Fitting a nanobody to a bacterial SCP orthologue domain

A protein surface that mixes charged side chains with nonpolar ones poses a chemical problem: a binder must cover the greasy parts while compensating each polar group for the water it loses. Here that surface belonged to the bacterial SCP orthologue domain-containing protein from Actinospica acidithermotolerans, and the binder was a nanobody. All structures and outcomes described here were predicted by a model, and none was measured.

The target sequence was: MDRKELAAAVRESVRAFAQKVPGRSVELRVPPFVAVQCVEGPRHTRGTPPNIVETDAATWLALADGSLVWADAIADGRVRASGPRSDLSAFLPL

The starting nanobody, numbered sequentially rather than by an antibody scheme, was: QVQLQESGGGLVQPGGSLRLSCAASGSTSSIKSIGWYRQVPGKERELVATITSSDYPYFADSARGRFTISRGNAKNTVYLQMNNLKPEDTAVYYCWSLLDWESDDETWGQGTQVTVSS

This is the structural model for those sequences.
């Protein structure tokens, strides 16, 4: 998959996730391609810990299609999730 | 507006090391991701490494294990440490920054030459 195709696949699936799980309490980042706000709950405000999920393109696509389980991705260090609401396991796969 | 200035390129023997620096200036608080691309003449620019505003690194396969990316403490400078350099690492290295995830709003430096030759 070339860089354009990878970027398109990542952006499409991340945006689909945000449509499935709308909100402003978690920022999902798949650098260098895309980030969205998602998940219902209090919007992050200055002075509180942000909820951030960061992962690479291959890991995100595997989570989205169900070939990789969230718990394994966390255990292997392939997903970095910080903040009290950053567990996305209930919403995956897409 | 963000401006990027690279430094640290040069000539090095195979197996050697170089450290590239990228100084960002201007509206640097808007930078979402910053890092390095490289270009061999006649080929497309290829991503080498990036680091997000929360210090999450990304490495292309060709760089993984040999290169590291880091940020100066409280500074708008990003470093690419390149170890175990090979002739195929010869390229112009460009600092790159992303200002908006949604619109691909990006900024490029002017490039610095890295040459790995015996």
């Amino acid at each position: 998959m070339d860089r354009k195709e990878l970027a398109a696949a990542v952006r499409e699936s991340v945006r689909a996730f945000a449509q499935k799980v709308p909100g402003r309490s978690v920022e999902l980042r798949v650098p260098p391609f895309v980030a969205v706000q998602c998940v219902e709950g209090p919007r992050h405000t200055r002075g509180t810990p942000p909820n951030i999920v960061e992962t690479d393109a291959a890991t995100w696509l595997a989570l989205a299609d169900g070939s990789l389980v969230w718990a394994d991705a966390i255990a292997d260090g392939r997903v970095r999730a910080s903040g009290p609401r950053s567990d996305l396991s209930a919403f995956l796969p897409l | 507006q963000v401006q990027l200035q690279e430094s640290g390129g040069g000539l090095v023997q195979p197996g050697g090391s170089l450290r590239l620096s990228c100084a960002a200036s201007g509206s640097t608080s808007s930078i979402k991701s910053i890092g390095w691309y490289r270009q061999v003449p006649g080929k497309e620019r290829e991503l080498v490494a990036t680091i997000t505003s929360s210090d999450y690194p990304y490495f292309a396969d060709s760089a993984r294990g040999r290169f590291t990316i880091s940020r100066g403490n409280a500074k708008n400078t990003v470093y690419l440490q390149m170890n175990n350099l090979k002739p195929e690492d010869t390229a112009v290295y460009y600092c790159w920054s992303l200002l908006d995830w949604e619109s691909d709003d990006e900024t490029w430096g002017q490039g610095t030459q890295v040459t790995v030759s015996s």

The first variant carried S53→D in CDR2. The serine had no assignable contacts, since the starting design lacked a reliable binding position. Predicted binding under this mutation was greatly improved. The aspartate formed a salt bridge with target R29, which probably anchored the loop, and it was kept.

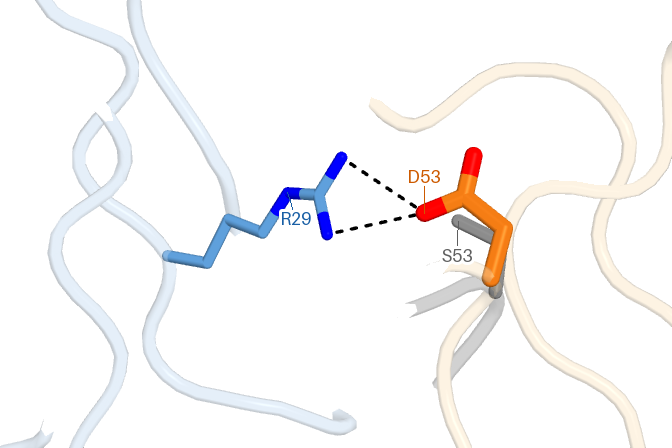
Binder S53→D beside target R29, with the old side chain gray, the new one orange and target residues blue. Only one of the repeated predictions is pictured each time, with dashes for its possible hydrogen bonds; the text follows the consensus of the predictions, so the two can differ.

Next came Y56→F in CDR2. The tyrosine lay against target P31, E54, T55 and R80 and hydrogen-bonded to the backbone of target D56. So edited, the nanobody was expected to bind less strongly, and tyrosine stayed. Phenylalanine lost that bond and the P31 contact, which in this background apparently outweighed new packing by binder Y58, W96 and W101.

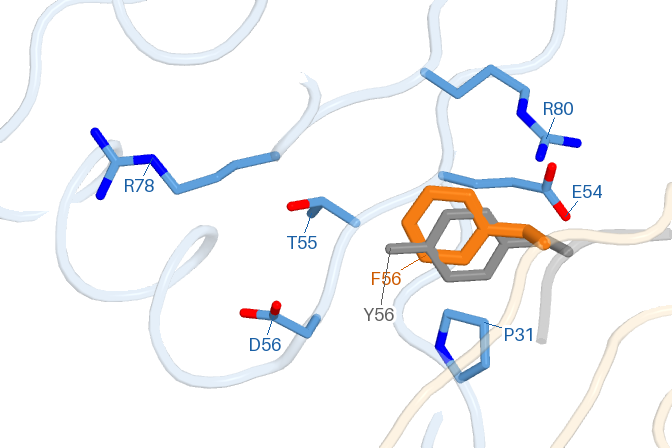
Y56→F among target P31, E54, T55, D56 and R80.

T52→W in CDR2 was paired with D104→E in CDR3. The threonine touched target P31 and hydrogen-bonded to target E54, while the aspartate had no lasting partner. Relative to the best design so far, the pair made a far poorer predicted binder. No dependable pose remained, perhaps because tryptophan was too bulky, though the mutations were not separated.

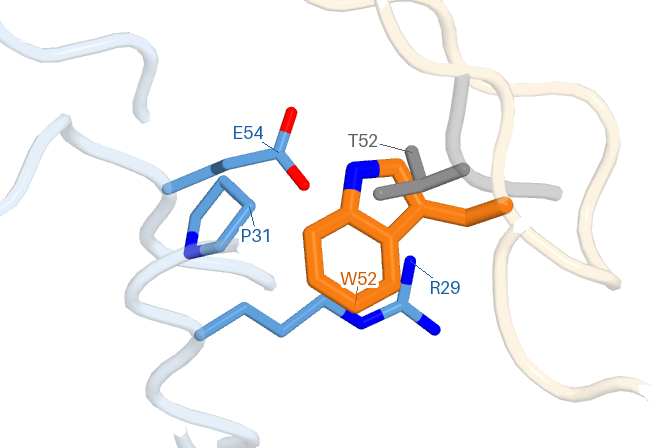
T52→W near target R29, P31 and E54.

Y56→S removed the ring that rested on target P31, E54, T55 and R80. Modelled binding was severely impaired. The nanobody could not be placed with confidence, suggesting that a small hydroxyl side chain could not replace broad aromatic packing.

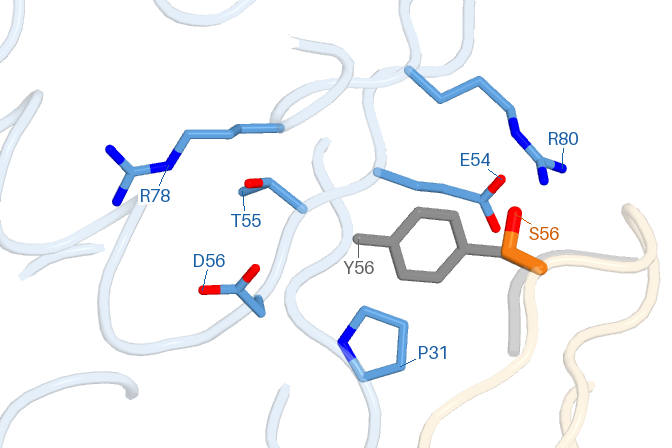
Y56→S laid onto the earlier pose, near target P31, E54, T55 and R80.

Y58→V replaced a CDR2 ring that leaned on target P32. With this mutation, the nanobody was predicted to bind more strongly, and it was carried forward. Valine met target P31 and D56, binder W96 packed against target P32, and binder Y56 gained a hydrogen bond to the backbone of target R78. The compact side chain may have allowed a closer fit.

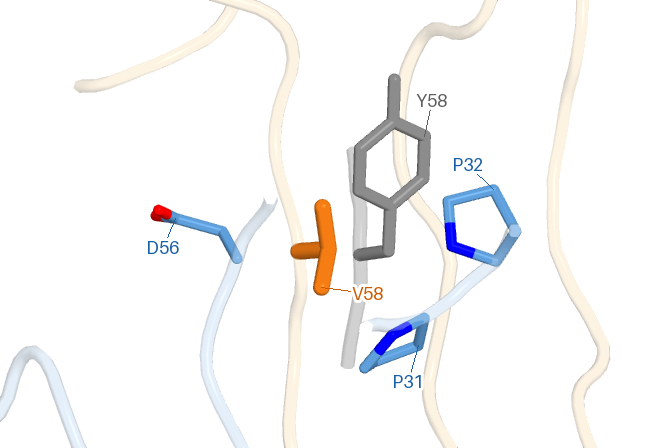
Y58→V beside target P31, P32 and D56.

T52→S trimmed the threonine touching target P31 and E54, while V58→Y replaced the valine touching target P31 and D56. Together they made a much poorer predicted binder than the best design so far, with no reliable pose. This variant differed from the earlier, well-placed S53→D design only at position 52, so threonine's methyl group probably mattered.

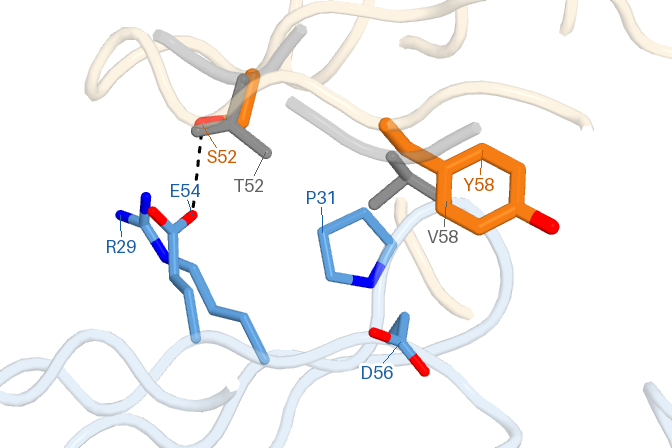
T52→S and V58→Y near target R29, P31, E54 and D56.

E102→D shortened a CDR3 side chain that only grazed target R15 and A35. Predicted binding was essentially preserved, and glutamate stayed. Aspartate found no steady partner, so those glancing contacts seemed to contribute little.

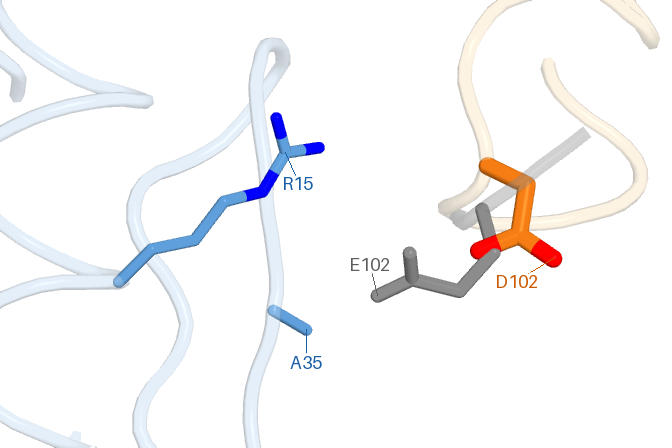
E102→D near target R15 and A35.

S54→T came with D104→G. The CDR2 serine hydrogen-bonded to target R29 and E54 and shared a backbone hydrogen bond with target R80, while the aspartate had no regular contact. Edited this way, the nanobody was expected to bind more strongly, and both mutations were kept. Threonine retained those bonds, and glycine remained unengaged. The contacts did not explain the gain or show which mutation supplied it.

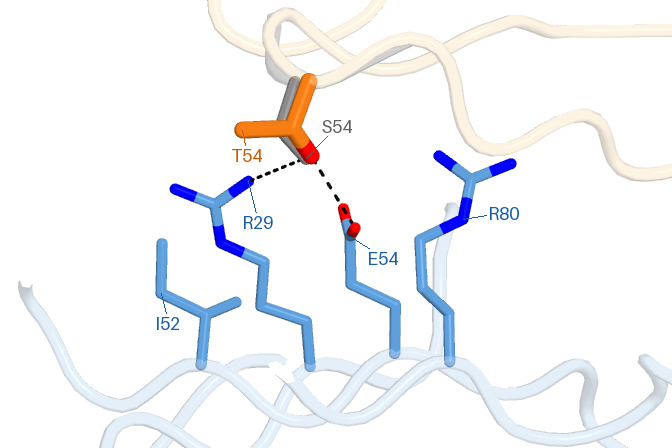
S54→T among target R29, I52, E54 and R80.

S33→V in CDR1 was combined with Y56→F. The serine had no stable contact, while the tyrosine packed as before and bonded to the backbones of target D56 and R78. Relative to the best design so far, this made a better predicted binder, and both were adopted. Phenylalanine lost the hydrogen bonds but kept its packing, this time including target P31. Valine had no steady contact, so any help from it was presumably indirect. A mutation unfavorable earlier was thus acceptable in a changed background.

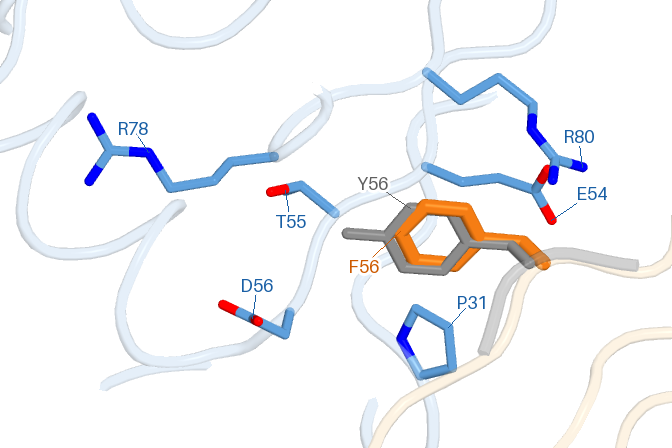
Y56→F among target P31, E54, T55, D56, R78 and R80.

T52→Q and F56→L changed residues that both touched target P31 and E54, with the ring also covering target T55 and R80. Computed binding was badly impaired, and no convincing pose emerged. A longer side chain at 52, the missing ring, or both could have been responsible.

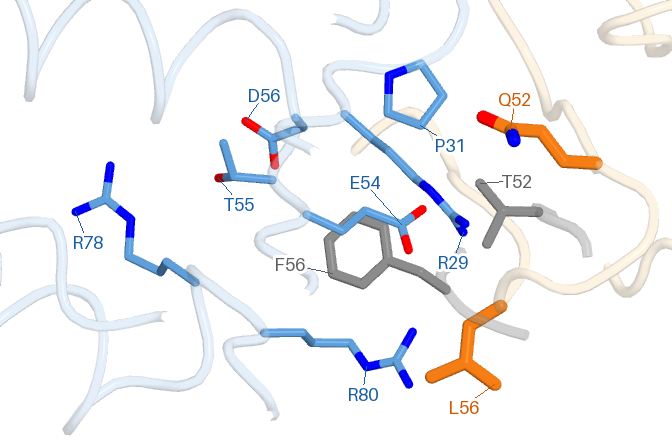
T52→Q and F56→L near target P31, E54, T55 and R80.

T52→R put a long, positive side chain where threonine met target P31 and E54. The edited nanobody was predicted to bind far less strongly and had no settled position. Although arginine can pair with glutamate, it probably did not fit here.

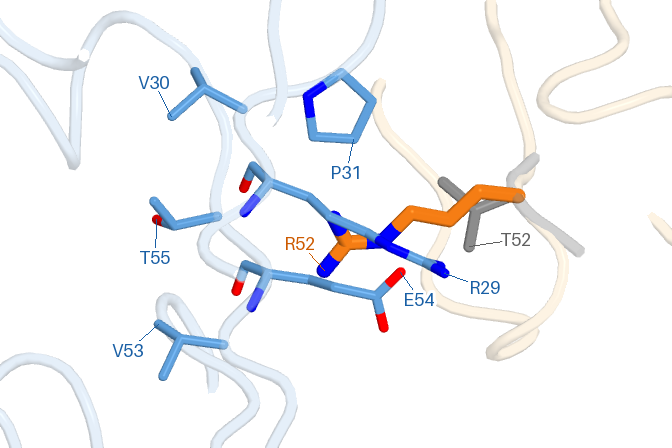
T52→R laid onto the earlier pose, near target R29, P31 and E54.

T52→P exchanged the same threonine, with its hydrogen bond to target E54, for proline. This made a far poorer predicted binder than the best design so far, without a trustworthy pose. Proline lacks a hydroxyl and restricts the backbone, and either could have upset the loop.

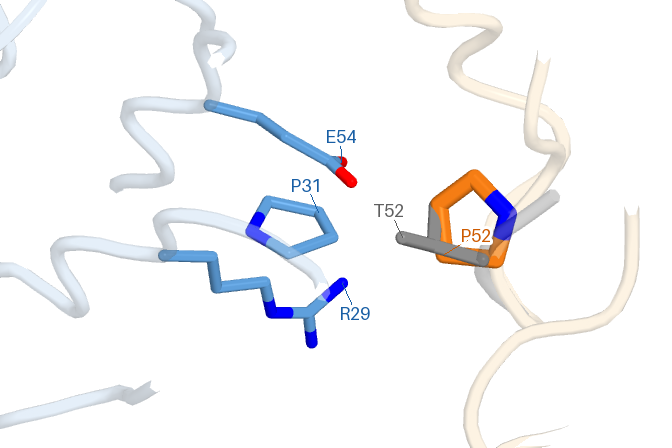
T52→P beside target R29, P31 and E54.

V58→S placed a polar group where valine touched target P31 and D56. Predicted binding was impaired. Serine only brushed those residues, and binder F56 lost target P31. Looser packing apparently cost more than was recovered by binder V33 reaching target P31 and binder R64 forming a salt bridge with target D56.

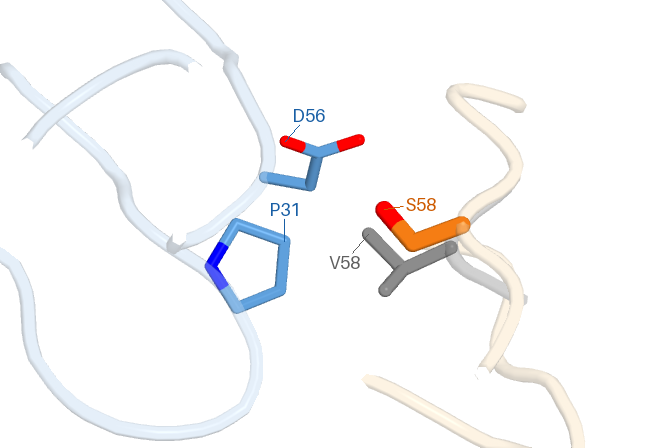
V58→S beside target P31 and D56.

D55→E lengthened a CDR2 residue that shared a backbone hydrogen bond with target R80. With this mutation, the nanobody was expected to bind about as strongly, and aspartate stayed. Glutamate merely skimmed R80, and the salt bridge from binder E44 to target R3 disappeared, suggesting that neither interaction was decisive.

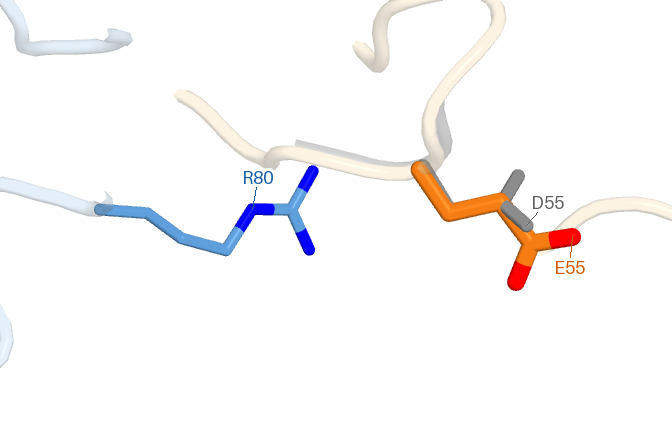
D55→E beside target R80.

T54→M was joined by W101→V in CDR3. The threonine bonded to target R29, E54 and R80, and the tryptophan covered target R29, P31, V34 and A35. Against the best design so far, the pair made a much poorer predicted binder. Methionine reached target I52 but kept only the backbone bond to R80, and valine retained only V34 and A35. Like charges also drew close, binder K32 to target R29 and binder D53 to target E54. Any of these changes could have contributed.

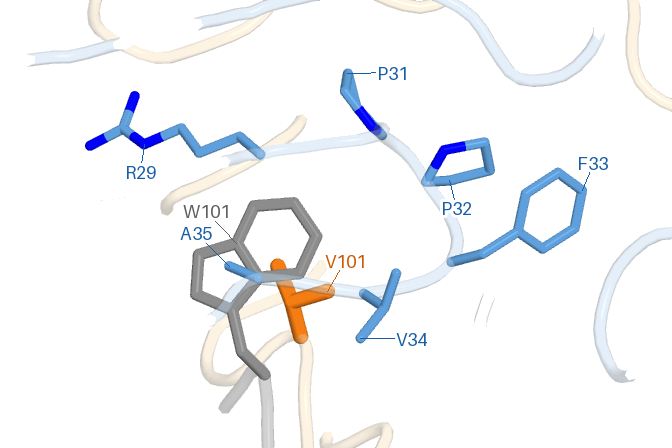
W101→V near target R29, P31, V34 and A35.

T54→R and F56→L altered that same hydrogen-bonding threonine and the ring lying on target P31, E54, T55 and R80. Modelled binding was greatly impaired. Arginine lost the bonds to target R29 and E54 and set a positive charge beside R29, while leucine touched only target E54 and R80. Binder E44, L47 and W101 also lost contacts. Repulsion and reduced packing plausibly acted together.

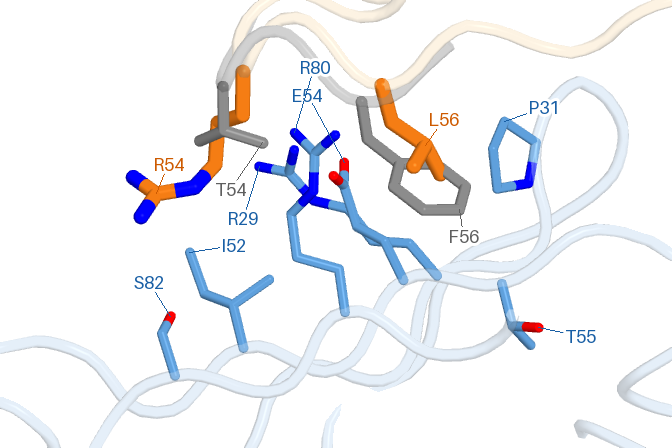
T54→R and F56→L among target R29, I52, E54 and R80.

F56→E substituted a carboxylate for the ring spanning target P31, E54, T55 and R80. So edited, the nanobody was predicted to bind far less strongly, and its placement became uncertain. Lost aromatic packing was the likely cause, possibly compounded by repulsion from nearby target acids.

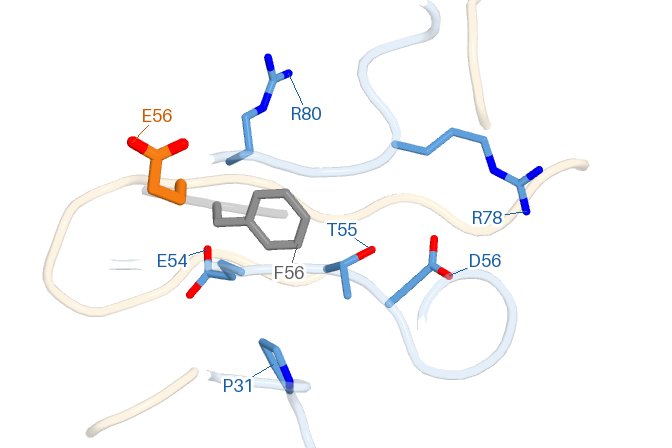
F56→E near target P31, E54, T55, D56 and R80.

T54→Y and W101→M replaced the threonine bonded to target R29, E54 and R80 and the tryptophan over target R29, P31, V34 and A35. Relative to the best design so far, they made a poorer predicted binder. Methionine kept the tryptophan's partners, while tyrosine lay against target R29, P50 and I52 and kept only the backbone bond. Binder K32 approached target R29, and binder E44 lost its salt bridge. Added packing apparently could not repay the polar losses, though neither mutation was tested alone.

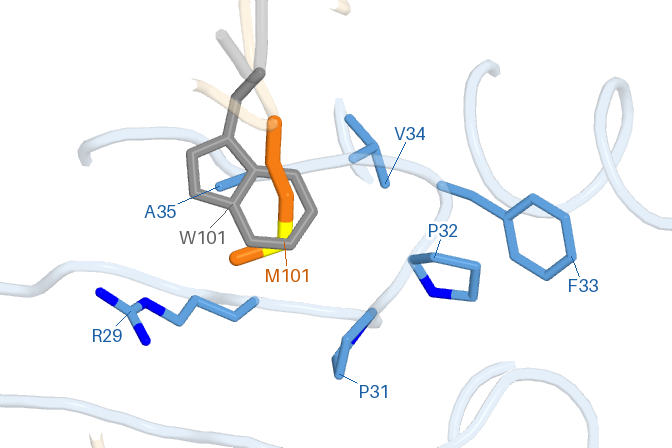
W101→M near target R29, P31, V34 and A35.

The best design overall carried S33→V, S53→D, S54→T, Y56→F, Y58→V and D104→G. It had a confidently modelled interface and was predicted to bind far better than the start.

Its sequence was: QVQLQESGGGLVQPGGSLRLSCAASGSTSSIKVIGWYRQVPGKERELVATITDTDFPVFADSARGRFTISRGNAKNTVYLQMNNLKPEDTAVYYCWSLLDWESGDETWGQGTQVTVSS

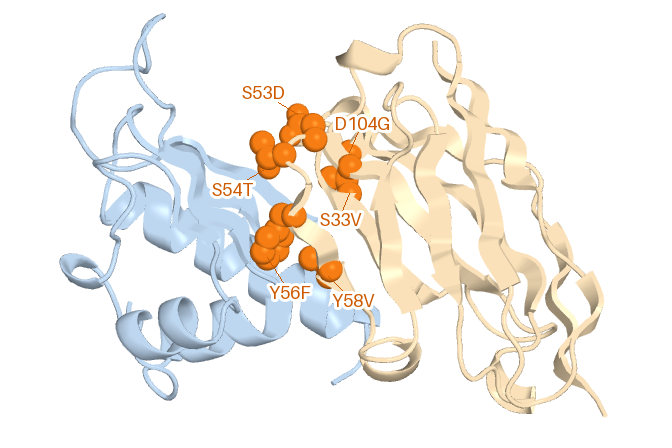
The final complex, with the target pale blue, the binder pale orange and side chains that differ from the start as orange spheres.

The predictions favored an interface carried by CDR2. That meant aspartate at 53 to pair with target R29, threonine at 52 to fit target P31 and E54, and a small hydroxyl side chain at 54 to bridge target R29 and E54. They also favored an aromatic ring at 56 across target P31, E54, T55 and R80, and compact, nonpolar valine at 58. Around this core, binder W101 covered target R29, P31, V34 and A35, binder L47 and W96 packed against target P32, and binder E44 paired with target R3.

Swaps between acids were tolerated at binder positions 55 and 102. The predictions disfavored every replacement tried at 52, loss of the ring at 56 and serine at 58. They also disfavored bulky or positive residues at 54, although those were only tried alongside other mutations.